# Redesigning a minibinder for a Rhodothermus PadR-like regulator

The target was a PadR-like family transcriptional regulator from Rhodothermus.

Target sequence: MIDYVLLGLLAPGPRHAYALYRELRRPDGLWLVWRLKLPRLYAILDRLERAGLIRSETVPQPRRPARRVFRLTPDGEARYRQWRIEPVRRGRDVRQLFLAKLYLARRDGPEVARTLLQHQRDLCRQWLNELRTTGPPADDFARAVWRYRVRHVETILTWLDDVEATLA

Starting binder sequence: NEAEDDRIAAALDLYMALRYARHGRYPGTDEDSEYDERMAEAVERALREAEDPESLTPEQLLERARRQL

Structure prediction before any mutation:
């Protein structure tokens, strides 16, 4: 679930929505993989608060209107810590959801990132085994699709090895 | 600048609260979210261009931003 990226952005400490918006727009960070617009940011924050994963308070300021500050609840922190090391379930989720998880896992530490990579590698090997056990179909088009899926999983596995090699 | 970010945050919180009050939800489903992005940019620009940015309320900052749209 891509919404849980916001839990990760709140894990270091409380922040207002504009601070989250600025980080999401950094060109060398999450903007590469998730271009979240301002109103959707507020909508996701509202959903996460209604789910009890974050809470907000309005912080008064001298001679200024109050601003809304968000923080993780204990449930939100636990949900983030589990989510950040869970593999994505489909190969098509690697190009956005996994990359976003990797960004956050690397920020949290190389051991967190290694755990995510290991979990993803194990699941990709399982997909590859299932494809290979099924084997190529007899029909030409079905065989082309099967071969595409095999090659796609193999490419992901090679890339995961490349990424792990950069961690230390 | 943290003080500038806080002023922008207060204005955008106000803007989104007004949108929520009018519609009963935050906008930015599949409709014209481009306007909201332009509003965020206009708020940033209005604060940068203000001669005395510390004197602006969020309402005043939003009004300046709207005139740029």

Every structure and binding outcome described here was predicted by computation, and none was measured.

## Design 1: R7K/D36M

R7K/D36M reduced predicted binding relative to the starting binder, which remained the incumbent, or best design so far. In the binder's first helix, Arg7 had rested against target Arg64, whereas Lys7 only grazed target Pro65. In its second helix, Met36 lay against target Pro39 just as Asp36 had, giving up a negative charge without finding a new partner. Either replacement could have been responsible.

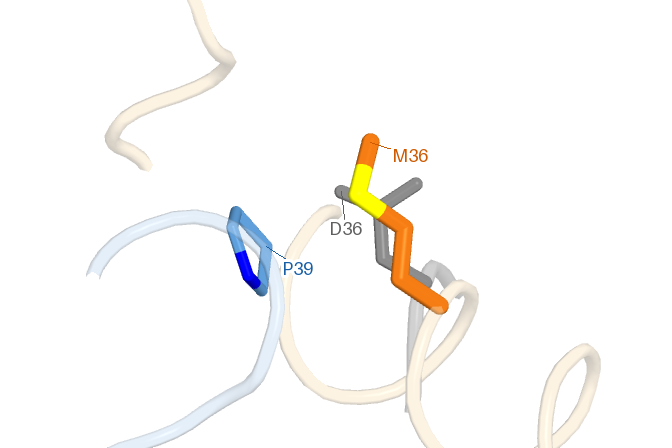
D36M beside target Pro39, with the old side chain in gray, the new one in orange and the target in blue. Throughout, dashed lines are the polar contacts of just the one model drawn; only those that persist from model to model count as bonds in the text.

## Design 2: E37I

With E37I alone, predicted binding was greatly reduced. Glu37, in the binder's second helix, had formed a salt bridge with target Arg25, made hydrogen bonds to target Tyr21 and the backbone of target Leu38, and nestled against target Tyr21 and Lys37. Ile37 kept only the Lys37 contact. A hydrocarbon side chain can neither accept hydrogen bonds nor pair with a charge, which probably explained the loss.

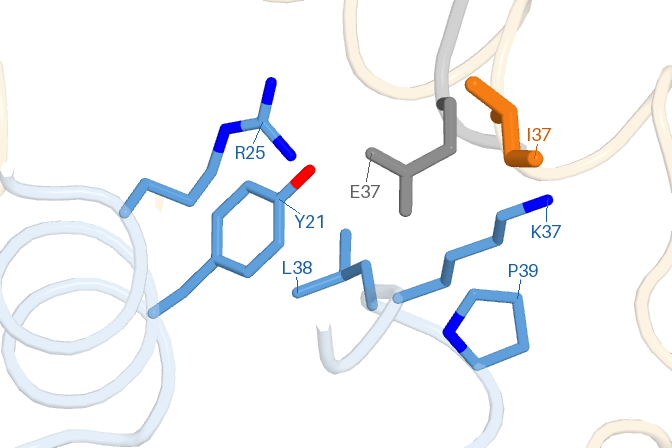
E37I among target Tyr21, Arg25, Lys37, Leu38 and Pro39.

## Design 3: L12H/Y26R

The pair L12H/Y26R reduced predicted binding. In the binder's first helix, His12 preserved the leucine's contact with target Tyr18 and also reached target Leu38. In the following loop, Tyr26 had covered target Tyr42, Ala43 and Asp46, but Arg26 found no lasting partner. New salt bridges joined binder Arg25 to target Asp46 and binder Glu41 to target Arg25. These apparently did not offset the missing aromatic ring, the more polar residue at position 12, or both.

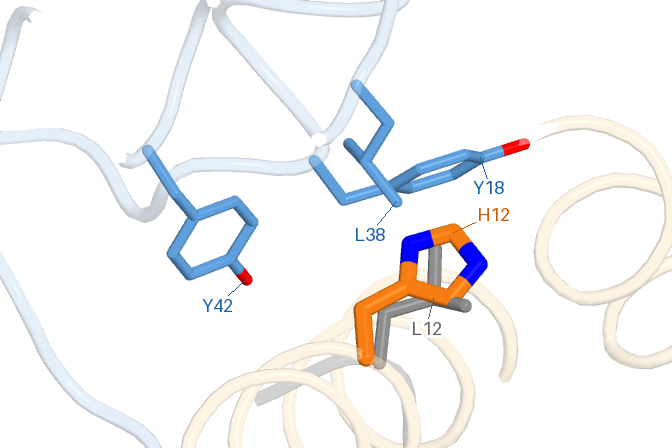
L12H with target Tyr18, Leu38 and Tyr42.

## Design 4: E37F

Predicted binding was sharply reduced by E37F. The new ring lay against target Tyr18, Tyr21 and Leu38, but supplied none of the glutamate's polar bonds. Binder Glu44 also lost its hydrogen bond to target Tyr18, and binder Asp36 left target Pro39, although the first helix picked up contacts with target Pro65 and Arg67. Added nonpolar contact seemed a poor substitute for a well-placed carboxylate.

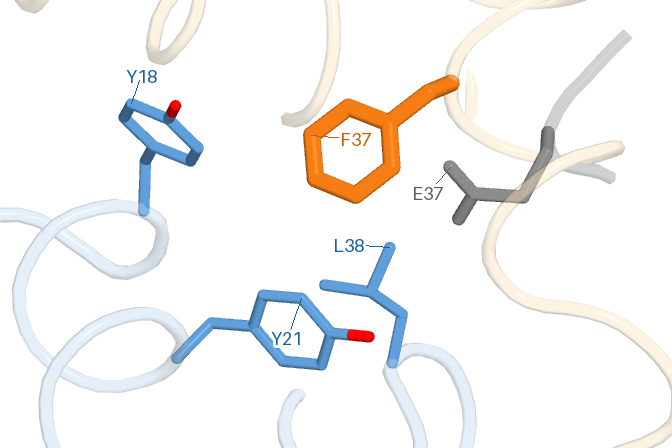
E37F near target Tyr18, Tyr21 and Leu38, with the old binder overlaid on the new pose.

## Design 5: Y26E/D30E

Y26E/D30E left predicted binding essentially unchanged, and the incumbent stayed. Binder Glu26 lost the tyrosine's contacts with target Tyr42, Ala43 and Asp46, while position 30, early in the second helix, had no stable partner before or after. A salt bridge appeared between binder Arg25 and target Asp46 and may have offered some compensation, but the contacts did not fully explain why losing the ring was tolerated.

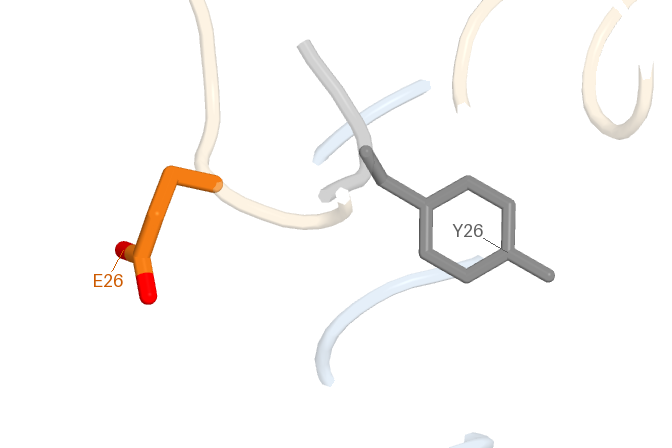
Y26E with the old binder overlaid on the new pose and no target residue near enough to draw.

## Design 6: R7Q/M16Q

Combining two glutamine replacements in R7Q/M16Q strongly reduced predicted binding. Met16, in the binder's first helix, had spanned target Leu38, Pro39 and Tyr42, whereas Gln16 touched only Tyr42. Glutamine is similar to methionine in length, but its polar amide was probably ill suited to this hydrophobic patch. Binder Gln7 also lost the contact with target Arg64 and merely brushed target Pro65, so the cost could not be assigned to position 16 alone.

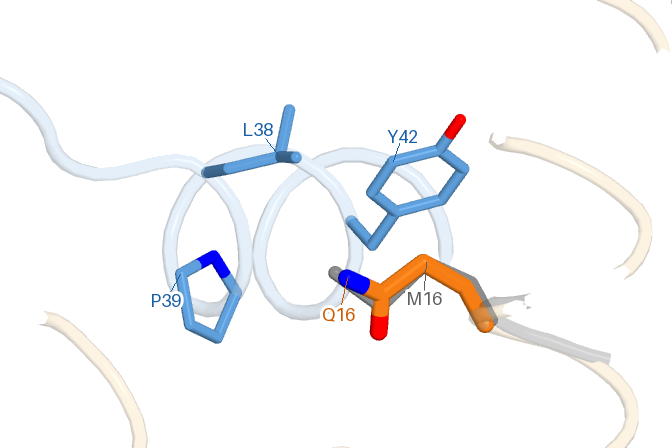
M16Q beside target Leu38, Pro39 and Tyr42.

## Design 7: G28E

G28E improved predicted binding, and this design became the incumbent. Gly28, in the binder's loop, had scarcely reached target Pro39. Glu28 settled against target Ala43 and formed a salt bridge with target Arg47, while binder Asp36 gained a contact with target Leu38. The charge pair may have helped, but so may simply replacing glycine, whose flexibility makes a loop harder to hold in one shape.

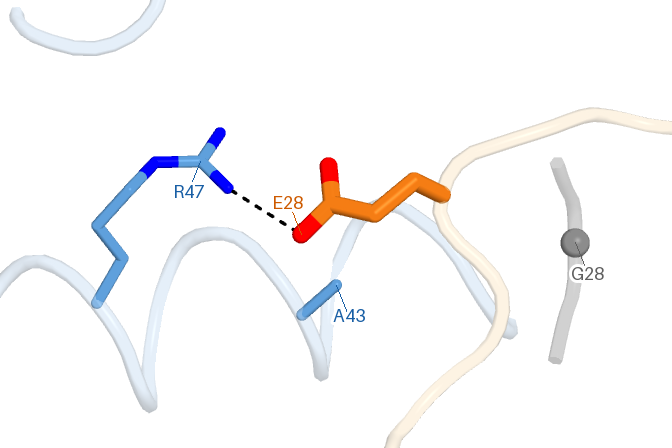
G28E with target Ala43 and Arg47, the old binder superimposed on the new pose.

## Design 8: E37R

Adding E37R to the new incumbent greatly reduced predicted binding. Binder Arg37 only skimmed target Tyr21 and Arg25, and the glutamate's hydrogen bonds and salt bridge were gone. Along the same helix, binder Ser33 lost target Pro39 and binder Ala40 lost target Tyr21. A positive side chain facing target Arg25 probably turned attraction into repulsion and loosened the neighboring contacts.

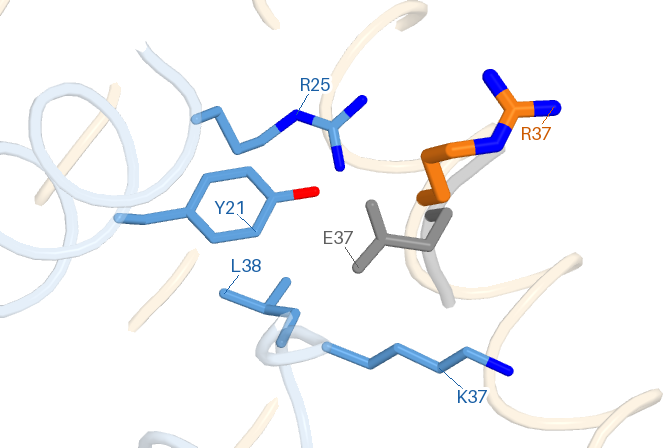
E37R among target Tyr21, Arg25, Lys37 and Leu38.

## Design 9: Y20S/D36V

Predicted binding was about the same with Y20S/D36V, so neither replacement was kept. In the binder's first helix, Ser20 gave up the tyrosine's hydrogen bond to target Arg50. Binder Val36 sat against target Leu38 and Pro39 as the aspartate had. Among other shifts, binder Glu28 lost its salt bridge to target Arg47. The result suggested that neither polar link was essential, and that a compact uncharged residue could serve at position 36.

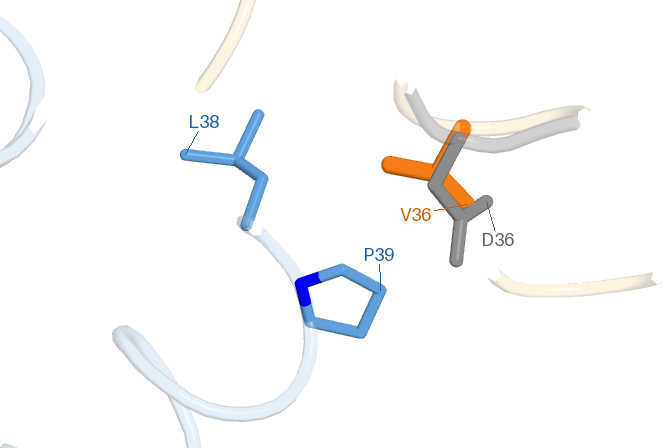
D36V next to target Leu38 and Pro39.

## Design 10: T29N/S33A

With T29N/S33A, predicted binding improved, and both replacements joined G28E in the incumbent. Binder loop position 29 had no persistent target contact as either threonine or asparagine, and Ala33 met target Lys37 and Pro39 just as Ser33 had. These contacts did not explain the gain. Alanine favors helices more than serine does and may have steadied the second helix, but its effect was not isolated.

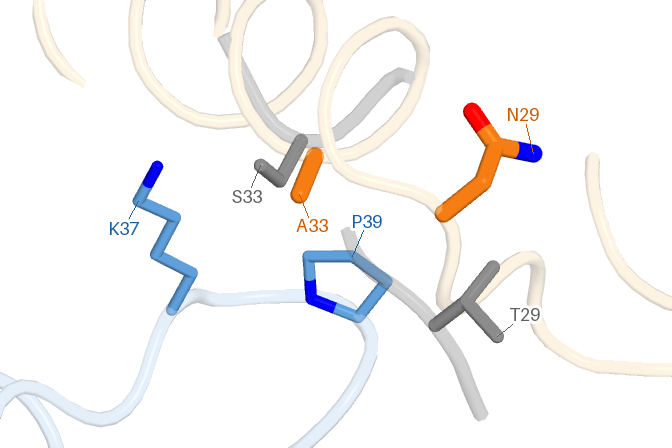
S33A and T29N with target Lys37 and Pro39.

## Design 11: L12M/E34H

L12M/E34H gave reduced predicted binding. Binder Leu12 had leaned on target Tyr18, whereas Met12 contacted target Leu38 instead. In the incumbent's second helix, Glu34 had formed a salt bridge with target Lys37, but His34 held no steady contact. Small gains elsewhere, including binder Tyr26 reaching target Pro39, were not enough. The lost charge pair and the shifted hydrophobic contact were both plausible causes.

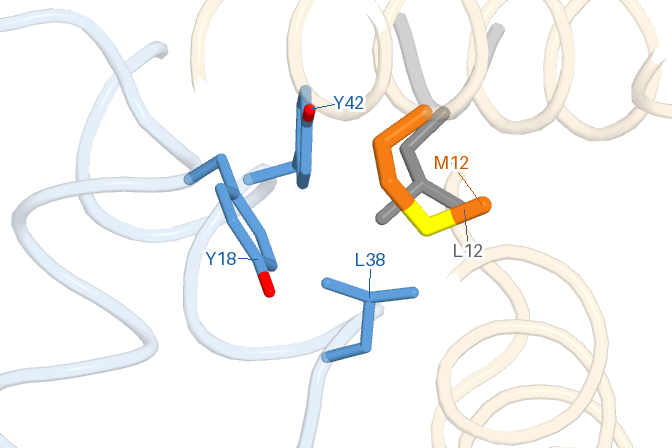
L12M near target Tyr18, Leu38 and Tyr42.

## Design 12: E28Q

The single replacement E28Q made little difference to predicted binding and was not carried forward. Binder Glu28 had touched target Arg40 and Ala43 and paired with target Arg47, while neutral Gln28 only grazed Arg40. Meanwhile, binder Pro27 reached target Pro39, and binder Asp13 gained a hydrogen bond to the backbone of target Arg68. The salt bridge thus appeared dispensable, as exposed charge pairs often are.

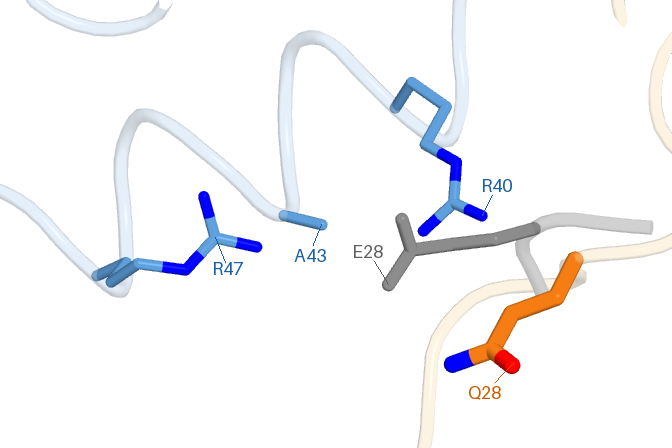
E28Q with target Arg40, Ala43 and Arg47.

## Design 13: P27A/A40W

Predicted binding was much reduced after P27A/A40W. In the binder's loop, Ala27 touched target Pro39 and made a backbone hydrogen bond to target Arg40. In the second helix, Ala40 had contacted only target Tyr21, whereas Trp40 reached target Tyr18 and Arg25 as well. However, binder Glu37 no longer lay against Tyr21, binder Asp36 lost target Leu38, and binder Asp13 lost its backbone hydrogen bond to target Tyr42. The bulky indole may have crowded a close fit, although the loss of proline could also have mattered.

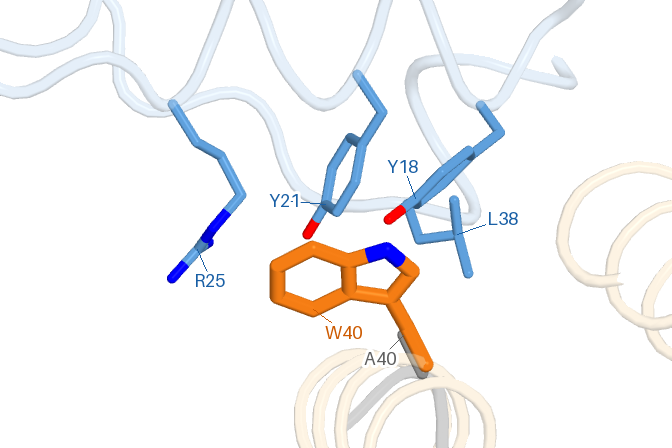
A40W among target Tyr18, Tyr21, Arg25 and Leu38.

## Design 14: R7Q/D13Y

R7Q/D13Y reduced predicted binding by a wide margin. Asp13, in the binder's first helix, had made both side-chain and backbone hydrogen bonds to target Tyr42. Tyr13 lost both and rested on target Arg68. Binder Arg7, which in this incumbent had touched target Pro65 and bonded to the backbone of target Arg63, gave way to an unengaged glutamine. A large ring probably could not reproduce the aspartate's short polar reach, though both replacements removed contacts.

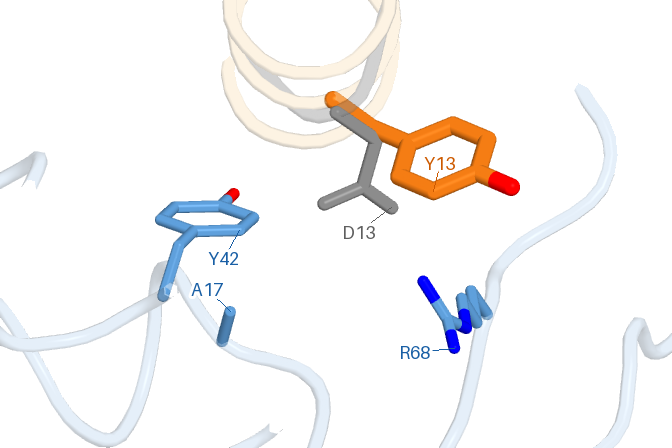
D13Y beside target Ala17, Tyr42 and Arg68.

## Design 15: M16Y/E28S

For M16Y/E28S, predicted binding was greatly reduced. Binder Tyr16 contacted target Leu38, Pro39 and Tyr42 as methionine had, while Ser28 lost all the glutamate's contacts. Amid other rearrangements, binder Asp13 lost its backbone hydrogen bond to target Tyr42 and binder Asp36 left target Leu38. Since E28Q had shed similar loop contacts at little cost, the rigid ring at position 16 was the likelier cause. Touching the same residues need not mean fitting them equally well.

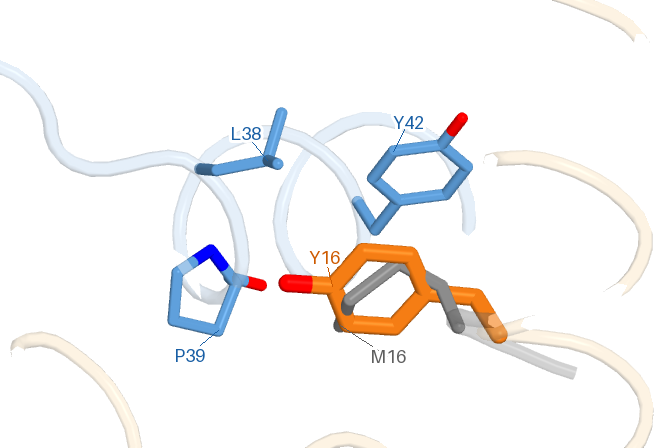
M16Y against target Leu38, Pro39 and Tyr42.

## Design 16: E28D/E37D

Shortening two acidic side chains with E28D/E37D improved predicted binding, and both entered the incumbent. Binder Asp37 retained the salt bridge to target Arg25, the hydrogen bonds to target Tyr21 and the Leu38 backbone, and the contact with target Lys37. Binder Asp28 lost target Ala43 and Arg47 and only brushed target Arg40.

Elsewhere, binder Ala9 reached target Arg67, binder Tyr26 reached target Pro39, and binder Asp13 bonded to the backbone of target Arg68. A shorter acid at position 37 may have let the binder sit closer with its polar network intact, but neither replacement was tested alone.

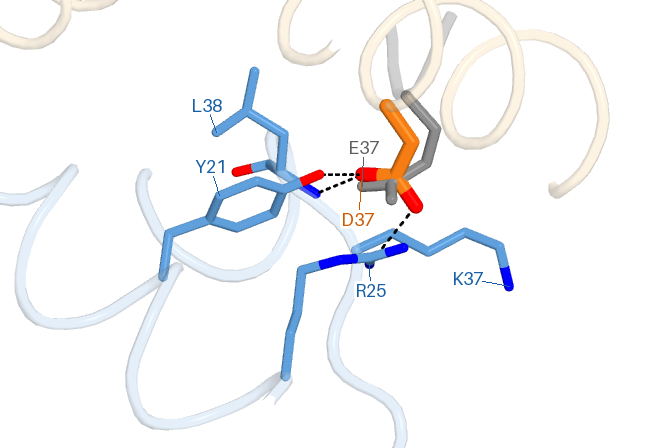
E37D among target Tyr21, Arg25, Lys37 and Leu38.

## Design 17: R7D/D36E

R7D/D36E sharply reduced predicted binding. Binder Arg7 had no stable partner in this incumbent, while Asp7 gained a salt bridge with target Arg64. Binder Glu36 kept the aspartate's contacts with target Leu38 and Pro39. The only contact lost was between binder Ala9 and target Arg67, which hardly accounted for so large an effect. An extra salt bridge was no guarantee of a better prediction.

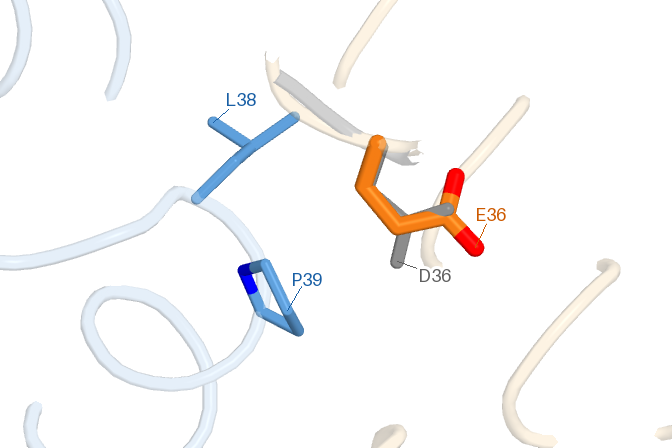
D36E beside target Leu38 and Pro39.

## Design 18: Y26R

On its own, Y26R reduced predicted binding. Binder Tyr26 had spread across target Pro39, Tyr42, Ala43 and Asp46, with a hydrogen bond to the last. Arg26 formed a salt bridge with Asp46 and still touched Ala43, but lost the other two partners. Arginine seemed a poorer match for this partly nonpolar surface, although the tolerance of Y26E/D30E in an earlier background suggested that a ring was not always required.

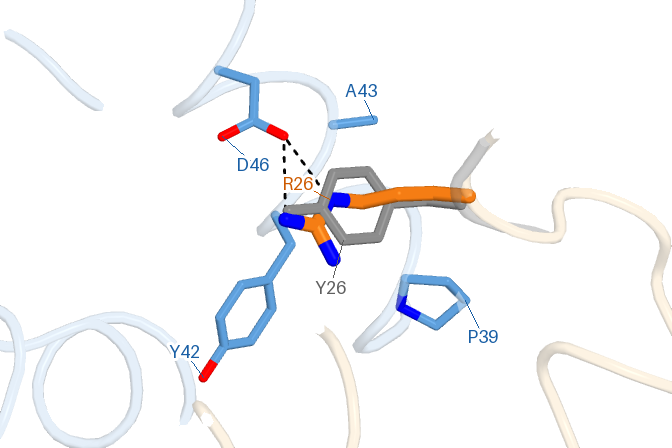
Y26R with target Pro39, Tyr42, Ala43 and Asp46.

## Design 19: D36K/P58S

Predicted binding was strongly reduced by D36K/P58S. Binder Lys36 kept target Pro39 but lost target Leu38, while position 58, in the third helix, only skimmed target Pro65 before and after. Binder Asp37 gained a salt bridge with target Lys37, yet binder Ala9 lost target Arg67 and binder Pro27 lost target Pro39. A long, positive side chain may have fitted poorly near target Lys37 and Arg40, though an effect of P58S on the fold could not be excluded.

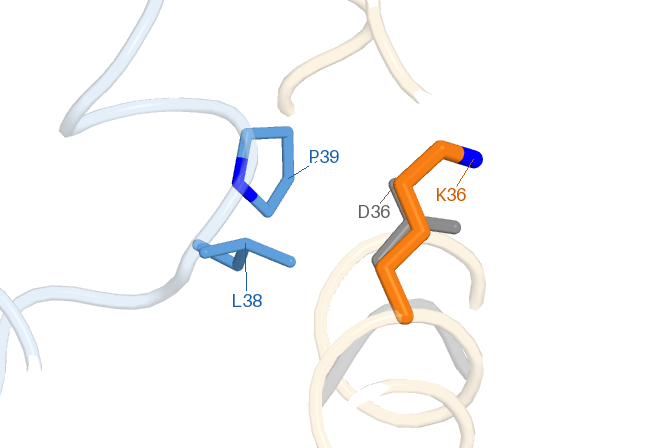
D36K next to target Leu38 and Pro39.

## The final design

Design 16 was the best overall. It differed from the start by G28D/T29N/S33A/E37D, its predicted binding was greatly improved, and its interface was modelled with confidence.

Final binder sequence: NEAEDDRIAAALDLYMALRYARHGRYPDNDEDAEYDDRMAEAVERALREAEDPESLTPEQLLERARRQL

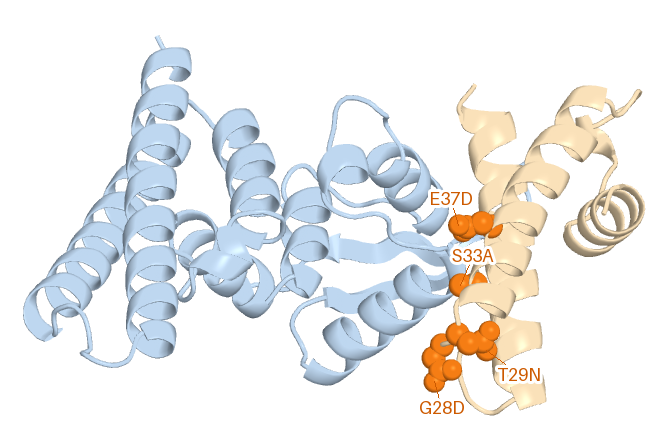
The whole final complex, with the target in pale blue, the binder in pale orange and the side chains that differ from the start as orange spheres.

## What this target wanted from a binder

The predictions most clearly favored an acid at binder position 37, linking target Tyr21, Arg25 and the Leu38 backbone. Glutamate and aspartate both made these bonds, whereas isoleucine, phenylalanine and arginine each greatly reduced predicted binding.

Around target Leu38, Pro39 and Tyr42, they favored the binder's flexible, hydrophobic Met16, its hydrogen-bonding Asp13 and compact residues at positions 33 and 36. Binder Leu12 suited target Tyr18, and the small binder Ala40 suited target Tyr21. These preferences came from paired replacements and were therefore less certain. In the binder's loop, single replacements favored tyrosine over arginine at position 26 and glutamate over glycine at position 28, where the charge appeared optional.

Other binder acids completed the final interface: Asp5 with target Arg22, Asp6 with target His16 and Arg67, Asp30 with target Arg40, Glu34 with target Lys37, and Glu44 with target Tyr18. None of these was tested alone.

Overall, the predictions favored well-placed carboxylates around a snug hydrophobic center. They argued against removing the acid at binder position 37 and, more tentatively, against bulky rings at positions 13, 16 and 40, a polar residue at 16, and long side chains at 36.